Designing a Minibinder for a Tetratricopeptide Repeat Protein

The target is a tetratricopeptide repeat protein from Candidatus Manganitrophaceae.

Target sequence: MEMTGEEYLELGLAYMREKNWDSALNTLLESQKRLSDLPEEDIPPVLFSALGLCYAMARNNIMSGLTYCQRAISMDQFQPGFYQNLGMIYLKTGDKKKALAVFRKGLKLNPEHSGIWSQISQLGFRKRPFLSFLPRQHFINKYLGMWFLSTEGKRAASRRSN

Starting binder sequence: MSKEKLAKAIFEKGEEVSKEMKELPNPSAKELIRLYRMVKAIVEAIIKLLEEMSEKEREKFIKKLKEFLEENESFEEMFGLVWEIIIDEE

Backbone model:
Amino acid sequence: MEMTGEEYLELGLAYMREKNWDSALNTLLESQKRLSDLPEEDIPPVLFSALGLCYAMARNNIMSGLTYCQRAISMDQFQPGFYQNLGMIYLKTGDKKKALAVFRKGLKLNPEHSGIWSQISQLGFRKRPFLSFLPRQHFINKYLGMWFLSTEGKRAASRRSN
Amino acid sequence: MSKEKLAKAIFEKGEEVSKEMKELPNPSAKELIRLYRMVKAIVEAIIKLLEEMSEKEREKFIKKLKEFLEENESFEEMFGLVWEIIIDEE
């Protein structure tokens, strides 16, 4: 009995967890082919996120990788794993700043998302996982100053409503 | 409890968490999530305290907080991430 498109999707995701990028991409392409008769809204968005990451990792096809990952997010913007995959593509291109920005978007959806924290752990939460381009003193002054500005705006609005 | 005593308790808890971080040179994702929870509680307590302080009290507290963060690099990295998550939610 032949496997369904959904079964190929699950197998492709399993290959991705093993970092077997070539087998993952080939399997996910078969999943996409078998699901091609579905209306686009019925195709699982995770297929596009997975295809995007695998295009980048298996073929160094960054443009297709970004396009597919962004499509998945447009279909369902509330999945932290989609931001994880997009961030991993930015890491592959060396754009650590963009990677951390999209990881933060994923963590805002689920602050305890283990996949994103695993990526941060591999980067080394040593010195500057998100401060690699800023001096340490600049970070402290910037973020603490931004908090005071935000709090003043909230307090001003609250006083007007009373 | 006075605002001074609460501020002191916050820094004492921060010191405890910072010490734990130094004892974890290569934390796993699970350990990072646990540290996130601990630092988040500290940040929330700081925000609550700052909302009750006068401007002069805030300036004094922030000066001490900057000194603490400068001496505790691993804590500072988690603190910054937690702060960005909390600020962006508001």

All structures here are computed, so every effect on binding is a prediction rather than a measurement.

The first variant makes the binder mutations Tyr36Arg, Ser74Gln and Glu77Ala. Tyr36 lies against the target's Pro111 and Trp117, Ser74 grazes its Phe125 and Arg126, and Glu77 meets its Phe125 and Pro129. Following these mutations, the complex is predicted to be less stable, so the starting design remains the current lead. Arg36 adds a salt bridge to target Glu112, but the binder shifts and its Glu73 loses one to target Arg136. Losing the aromatic ring at 36 may also cost something.

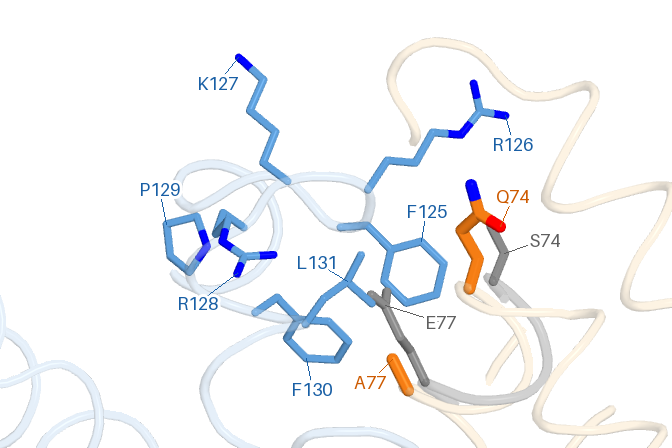
Glu77Ala and Ser74Gln near target Phe125, Arg126 and Phe130, with old side chains gray, new ones orange and target residues blue. Dashes in these pictures mark polar contacts in a single prediction; the discussion ignores those that don't recur across predictions.

The next variant combines Glu73Lys, Glu77Arg and Trp83Tyr. Glu73 pairs with target Arg136, Glu77 meets target Phe125 and Pro129, and Trp83 rests on target Tyr143 and Trp147. If these mutations go ahead, the current lead is expected to be roughly matched as a binder, and it stays. The salt bridge and the Trp147 contact disappear, perhaps offset by Arg77 lying along target Phe125, Phe130 and Leu131.

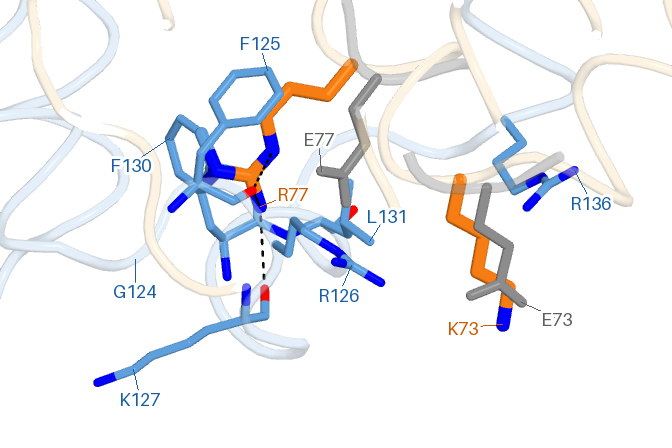
Glu77Arg and Glu73Lys near target Phe125, Phe130, Leu131 and Arg136.

Ser74Asp and Glu76Gly replace a serine at the edge of the interface and a glutamate that pairs with target Arg136 and touches Phe139. Carrying both, the modeled complex appears more stable, and this variant becomes the current lead. The binder repositions, bringing Asp74 against target Phe130. An acid plausibly suits this arginine-rich stretch, while glycine may allow a closer approach that repays the lost salt bridge.

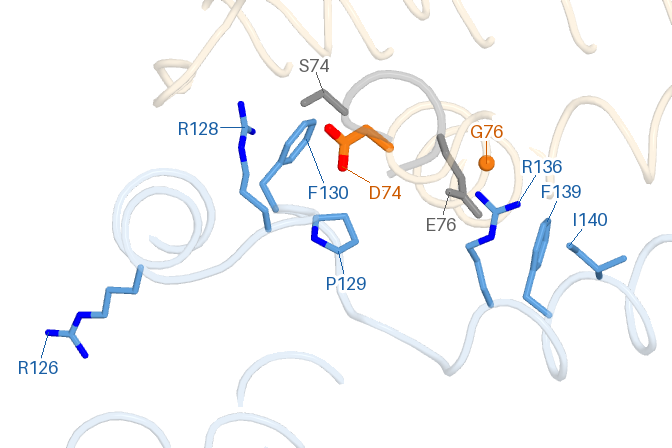
Glu76Gly and Ser74Asp near target Arg126, Phe130, Arg136 and Phe139.

Asn26Tyr alters a loop residue touching target Phe125, and Ile33Val shortens one against target Glu112 and Trp117. Versus the current lead, this variant is predicted to bind more weakly. Tyr26 finds no lasting contact, and Val33 keeps its neighbors but may fill the space less well.

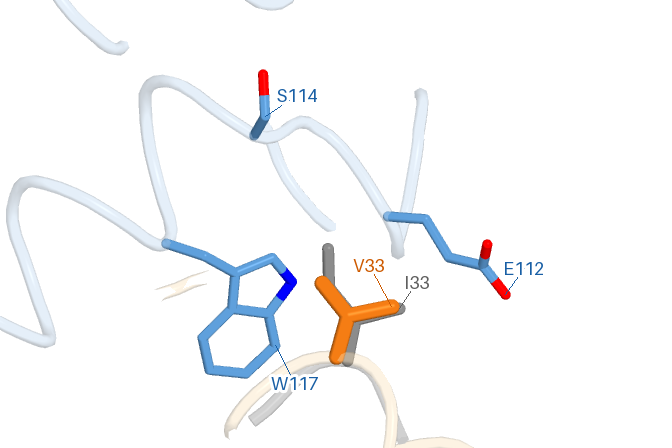
Ile33Val beside target Glu112, Ser114 and Trp117.

Arg58Asn comes with Glu77Asp. Arg58 has no lasting target contact, while Glu77 now touches target Pro129 and Leu131 and hydrogen-bonds to the Ser132 backbone. The binder bearing both is predicted to engage the target about as tightly as the current lead, which is kept. Asp77 exchanges the hydrogen bond for a salt bridge to target Arg136, apparently an even trade.

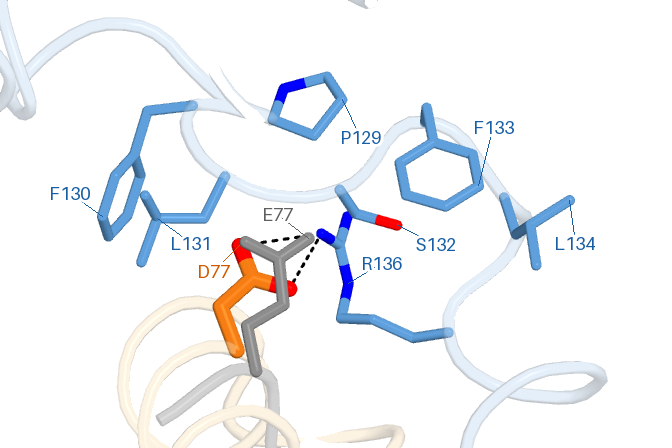
Glu77Asp near target Leu131, Ser132 and Arg136.

Lys66Ala, Gly80Glu and Asp88Gly follow. Lys66 lies across target Ile140 and Leu144, Gly80 just reaches target Phe139, and Asp88 makes no lasting contact. Predicted affinity improves, and the variant becomes the current lead. In a shifted pose, Ala66 still meets Ile140, Glu80 packs against Phe139 and pairs with target Arg136, and the Gly88 backbone hydrogen-bonds to target Lys108. The new charge pair is an attractive explanation, though any of the mutations could contribute.

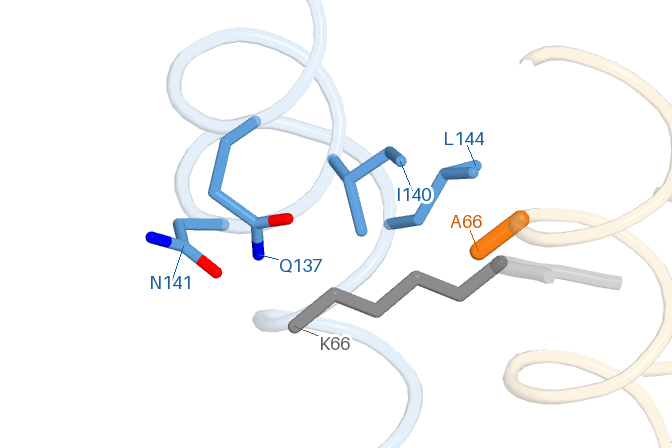
Lys66Ala beside target Ile140 and Leu144.

Another variant joins Lys40Met, Ala66Ser and Glu77Val. Lys40 has no lasting target contact, Ala66 sits on target Ile140, and Glu77 on target Phe130. Following these mutations, the computed complex is less stable. Val77 adds contact with target Phe125, but Ser66 scarcely reaches Ile140 and binder Leu65 leaves target Leu144. A hydroxyl may be a poor match for this hydrophobic patch.

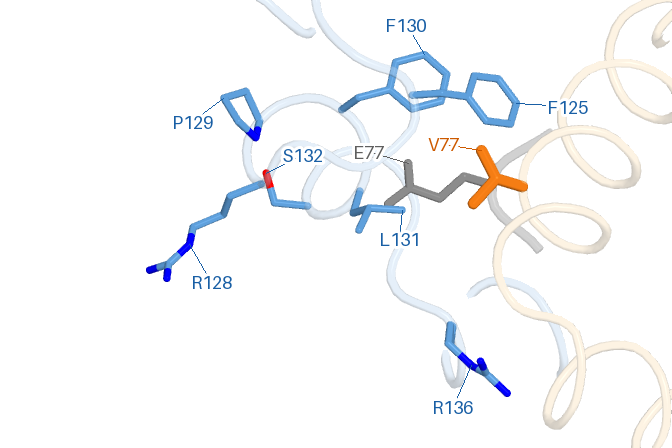
Glu77Val near target Phe125 and Phe130.

Ala29Leu and Gly76Asp enlarge two small residues, one against target Trp117 and Ser118, the other just reaching target Arg136. If they go ahead, the current lead is predicted to be by far the better binder. The variant cannot be placed reliably on the target, so its contacts are unknown. Crowding at either site is a reasonable guess.

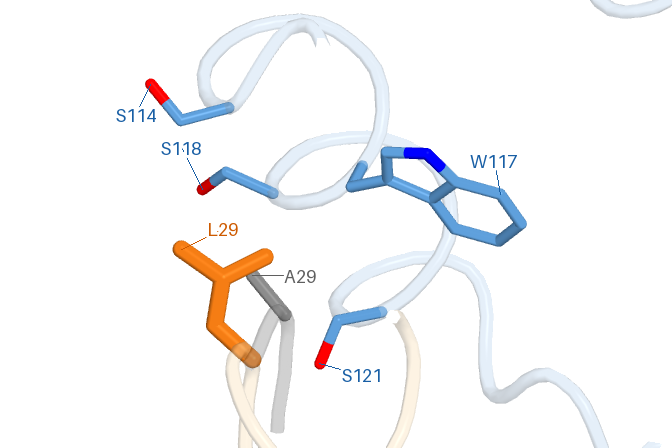
Ala29Leu beside target Trp117 and Ser118.

Ile62Val, Glu70Asn and Trp83Ile arrive together. Ile62 touches target Leu144 and Phe148, Glu70 brushes target Arg136 and Gln137, and Trp83 now covers target Phe139, Tyr143 and Leu144. Carrying these mutations, the modeled complex appears more stable, and the variant becomes the current lead. Ile83 keeps the tryptophan's partners, Val62 moves to target Ile140, Asn70 settles against Arg136, and binder Ile47 reaches Leu144. Smaller side chains may let the helices seat more snugly.

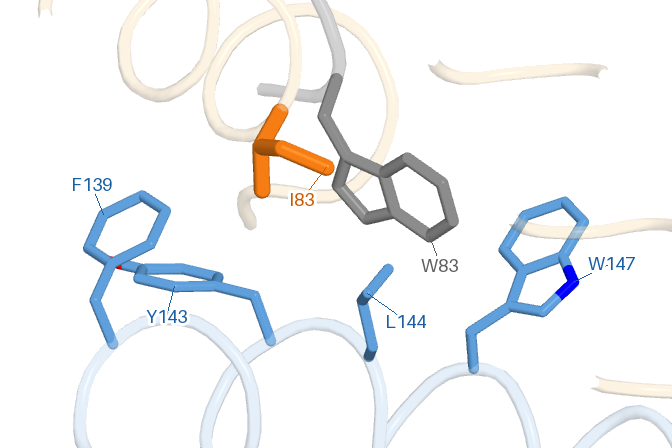
Trp83Ile beside target Phe139, Tyr143 and Leu144.

The next mutations are Glu77Phe, Phe79Tyr and Glu84Gln. Glu77 now nestles into a target loop, hydrogen-bonding to the backbone of Arg128 and Phe130. Phe79 grazes target Ile140, and Glu84 pairs with target Arg104. Set against the current lead, the variant is expected to bind more weakly. Phe77 packs against the loop but cannot make those hydrogen bonds, and Gln84 reduces a salt bridge to a hydrogen bond. Added packing, including Tyr79 on target Phe139, seems not to compensate.

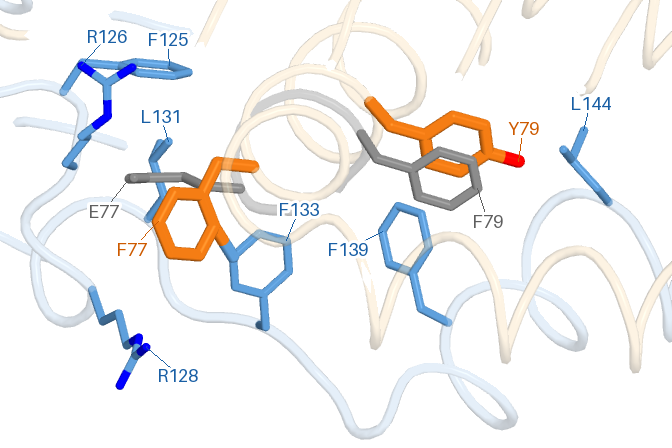
Glu77Phe and Phe79Tyr near target Phe125, Leu131, Phe133 and Phe139.

Arg58His accompanies Glu80Lys. Arg58 brushes target Phe148, while Glu80 hydrogen-bonds to target Ser132, pairs with Arg136 and touches Phe139. The binder bearing these mutations is predicted to engage the target less tightly than the current lead. His58 packs against Phe148, but Lys80 keeps only the Phe139 contact. Reversing the charge beside an arginine is the likely cost.

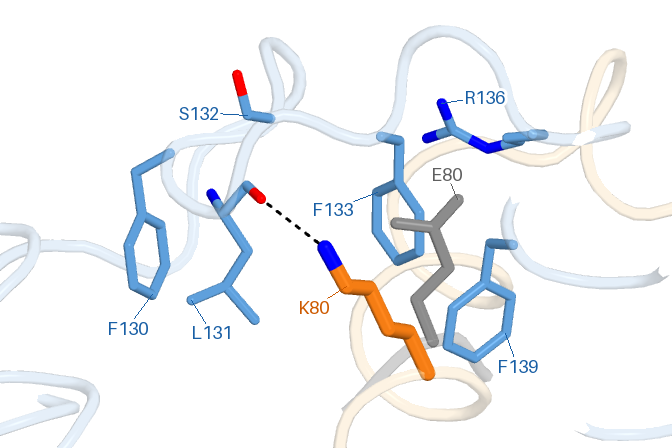
Glu80Lys near target Ser132, Arg136 and Phe139.

Tyr36Met, Glu73Gly and Phe79Ile change the ring on target Pro111 and Trp117, an acid now paired with target Arg128, and a residue grazing target Ile140. Predicted affinity falls below that of the current lead. Met36 keeps the same neighbors, Ile79 has no lasting contact, and Gly73 trades the salt bridge for a backbone hydrogen bond to target Arg136. The lost charge pair and the lost ring at 36 are both plausible causes.

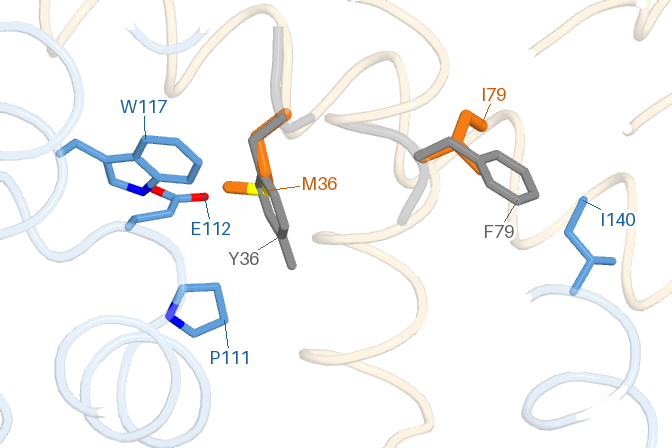
Tyr36Met and Phe79Ile with target Pro111, Trp117 and Ile140.

Asp74Glu, Met78Ile and Ile83Asn come next. Asp74 now pairs with target Arg126 and Arg128, Met78 touches target Trp117 and Phe125, and Ile83 meets target Phe139, Tyr143 and Leu144. Following these mutations, the complex is predicted to be much less stable. The binder shifts, Glu74 loses Arg128, Ile78 loses Trp117, and Asn83 retains only Tyr143. A hydrogen bond from Asn83 to that tyrosine probably cannot replace the hydrophobic packing.

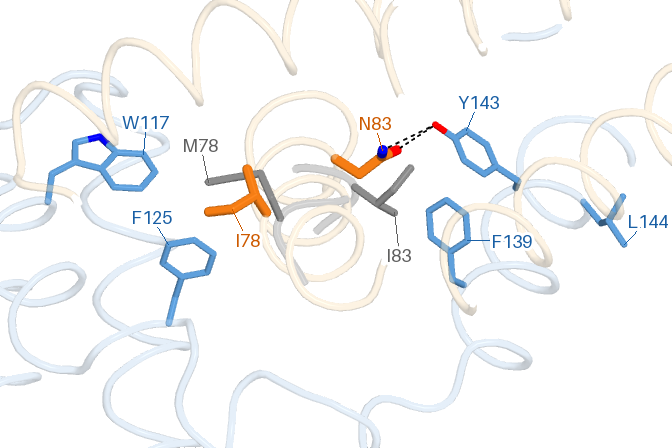
Ile83Asn and Met78Ile with target Trp117, Phe125, Phe139, Tyr143 and Leu144.

Ile47Val, Asp74Lys and Glu77Asp alter an isoleucine on target Leu144 and Trp147, the arginine-paired aspartate and the loop-binding glutamate. If they go ahead, the current lead is expected to remain the better binder. Val47 loses Leu144, and Lys74 forfeits the salt bridges. Asp77 again pairs with target Arg136 in place of backbone hydrogen bonds. That exchange was tolerated in an earlier pose, so suspicion falls more on the charge reversal at 74.

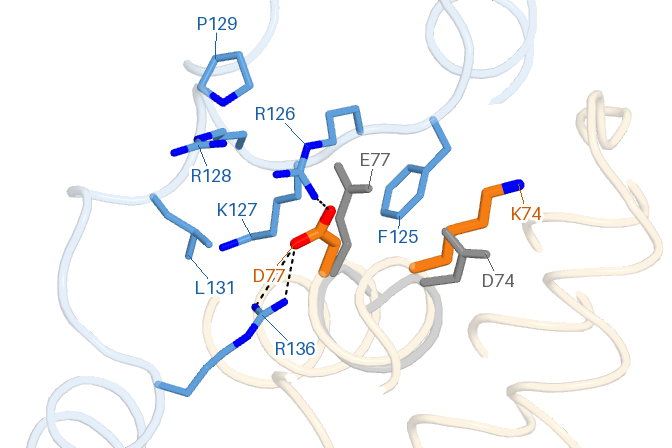
Glu77Asp and Asp74Lys near target Arg126, Arg128 and Arg136.

Leu32Phe is paired with Ile85Gln. Leu32 sits among target Trp117, Ile120, Ser121 and Phe125, and Ile85 against target Leu107 and Pro111. Carrying both mutations, the modeled complex appears far less stable than the current lead's. No dependable binding arrangement emerges. The ring may overfill its pocket, or the amide may suit its nonpolar surroundings poorly.

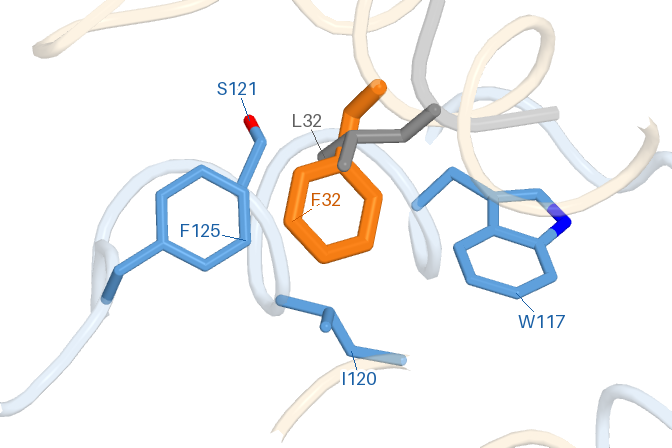
Leu32Phe among target Trp117, Ile120, Ser121 and Phe125.

Ala29Val and Glu90Gly change the alanine on target Trp117 and Ser118 and a terminal residue brushing target Lys105 and Lys108. Versus the current lead, the variant is predicted to bind far more weakly. Val29 adds target Ser114, but binder Leu32 loses target Ile120, and binder Arg58 comes near the like-charged target Arg155. Together with the Ala29Leu variant, this suggests little spare room at 29, though neither variant isolates it.

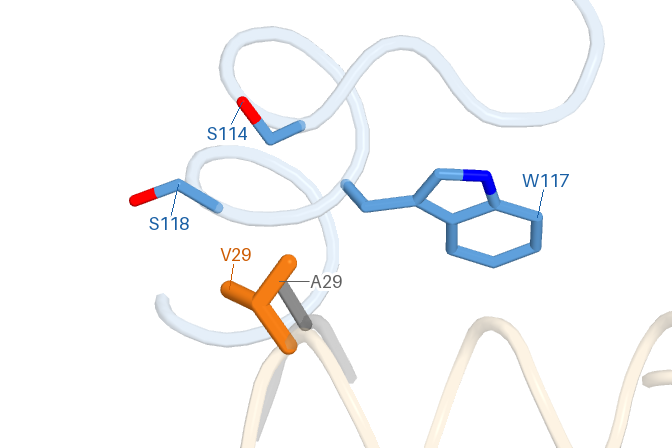
Ala29Val beside target Ser114, Trp117 and Ser118.

Leu69Tyr, Asn70Ala and Gly88Ser affect a leucine on target Arg136 and Ile140, an asparagine on Arg136, and the glycine bonded to target Lys108. The binder bearing them is predicted to engage the target much less tightly than the current lead. Tyr69 and Ser88 preserve their contacts, but Ala70 loses its own, and binder Ile47, Val62 and Ala66 each lose a partner. The bulkier tyrosine may hold this face away from the target.

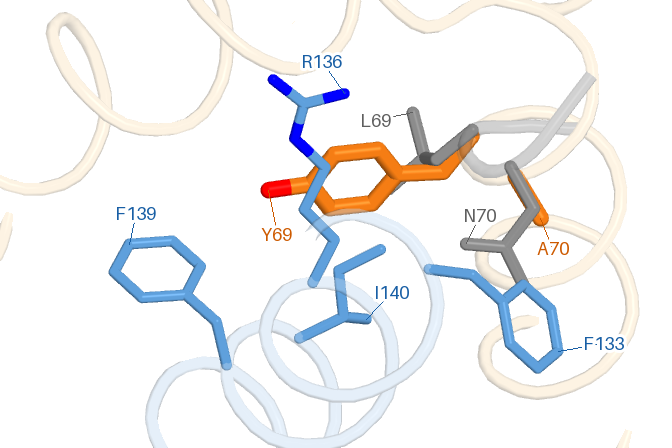
Leu69Tyr and Asn70Ala near target Arg136, Phe139 and Ile140.

The best design overall carries Ile62Val, Lys66Ala, Glu70Asn, Ser74Asp, Glu76Gly, Gly80Glu, Trp83Ile and Asp88Gly. It is predicted to bind far better than the starting design, with a confidently modeled interface.

Final binder sequence: MSKEKLAKAIFEKGEEVSKEMKELPNPSAKELIRLYRMVKAIVEAIIKLLEEMSEKEREKFVKKLAEFLNENEDFGEMFELVIEIIIGEE

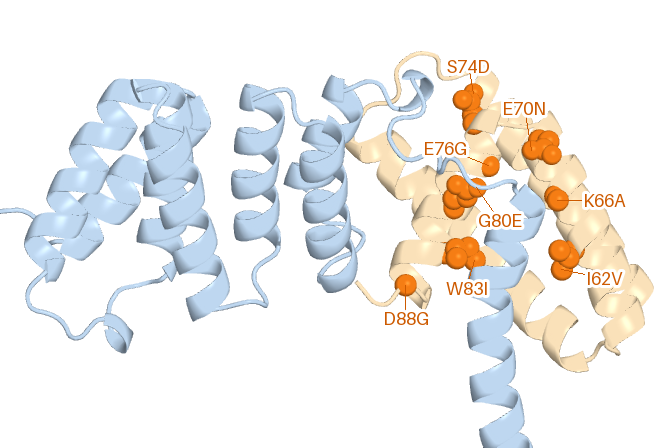
The final complex, with the target pale blue, the binder pale orange and side chains that differ from the start as orange spheres.

The predictions favor a binder that covers two hydrophobic patches and offers acids to the target's arginines. Around target Trp117, they favor a small Ala29 alongside Leu32, Ile33, Tyr36 and Met78, with Ile85 on nearby target Leu107 and Pro111. Along the target helix from Phe139 to Trp147, they favor aliphatic Ile47, Val62, Ala66, Leu69 and Ile83. Binder Glu73, Asp74, Glu80 and Glu84 supply salt bridges to target Arg128, Arg126, Arg136 and Arg104, while Glu77 bonds to the target's loop backbone and glycines at 76 and 88 make backbone hydrogen bonds.

The predictions argue against extra bulk at 29, 32 and 69, positive charge at 74 and 80, and polar replacements at 66, 83 and 85. Because every variant combines mutations, these preferences are inferences, best supported where several variants agree.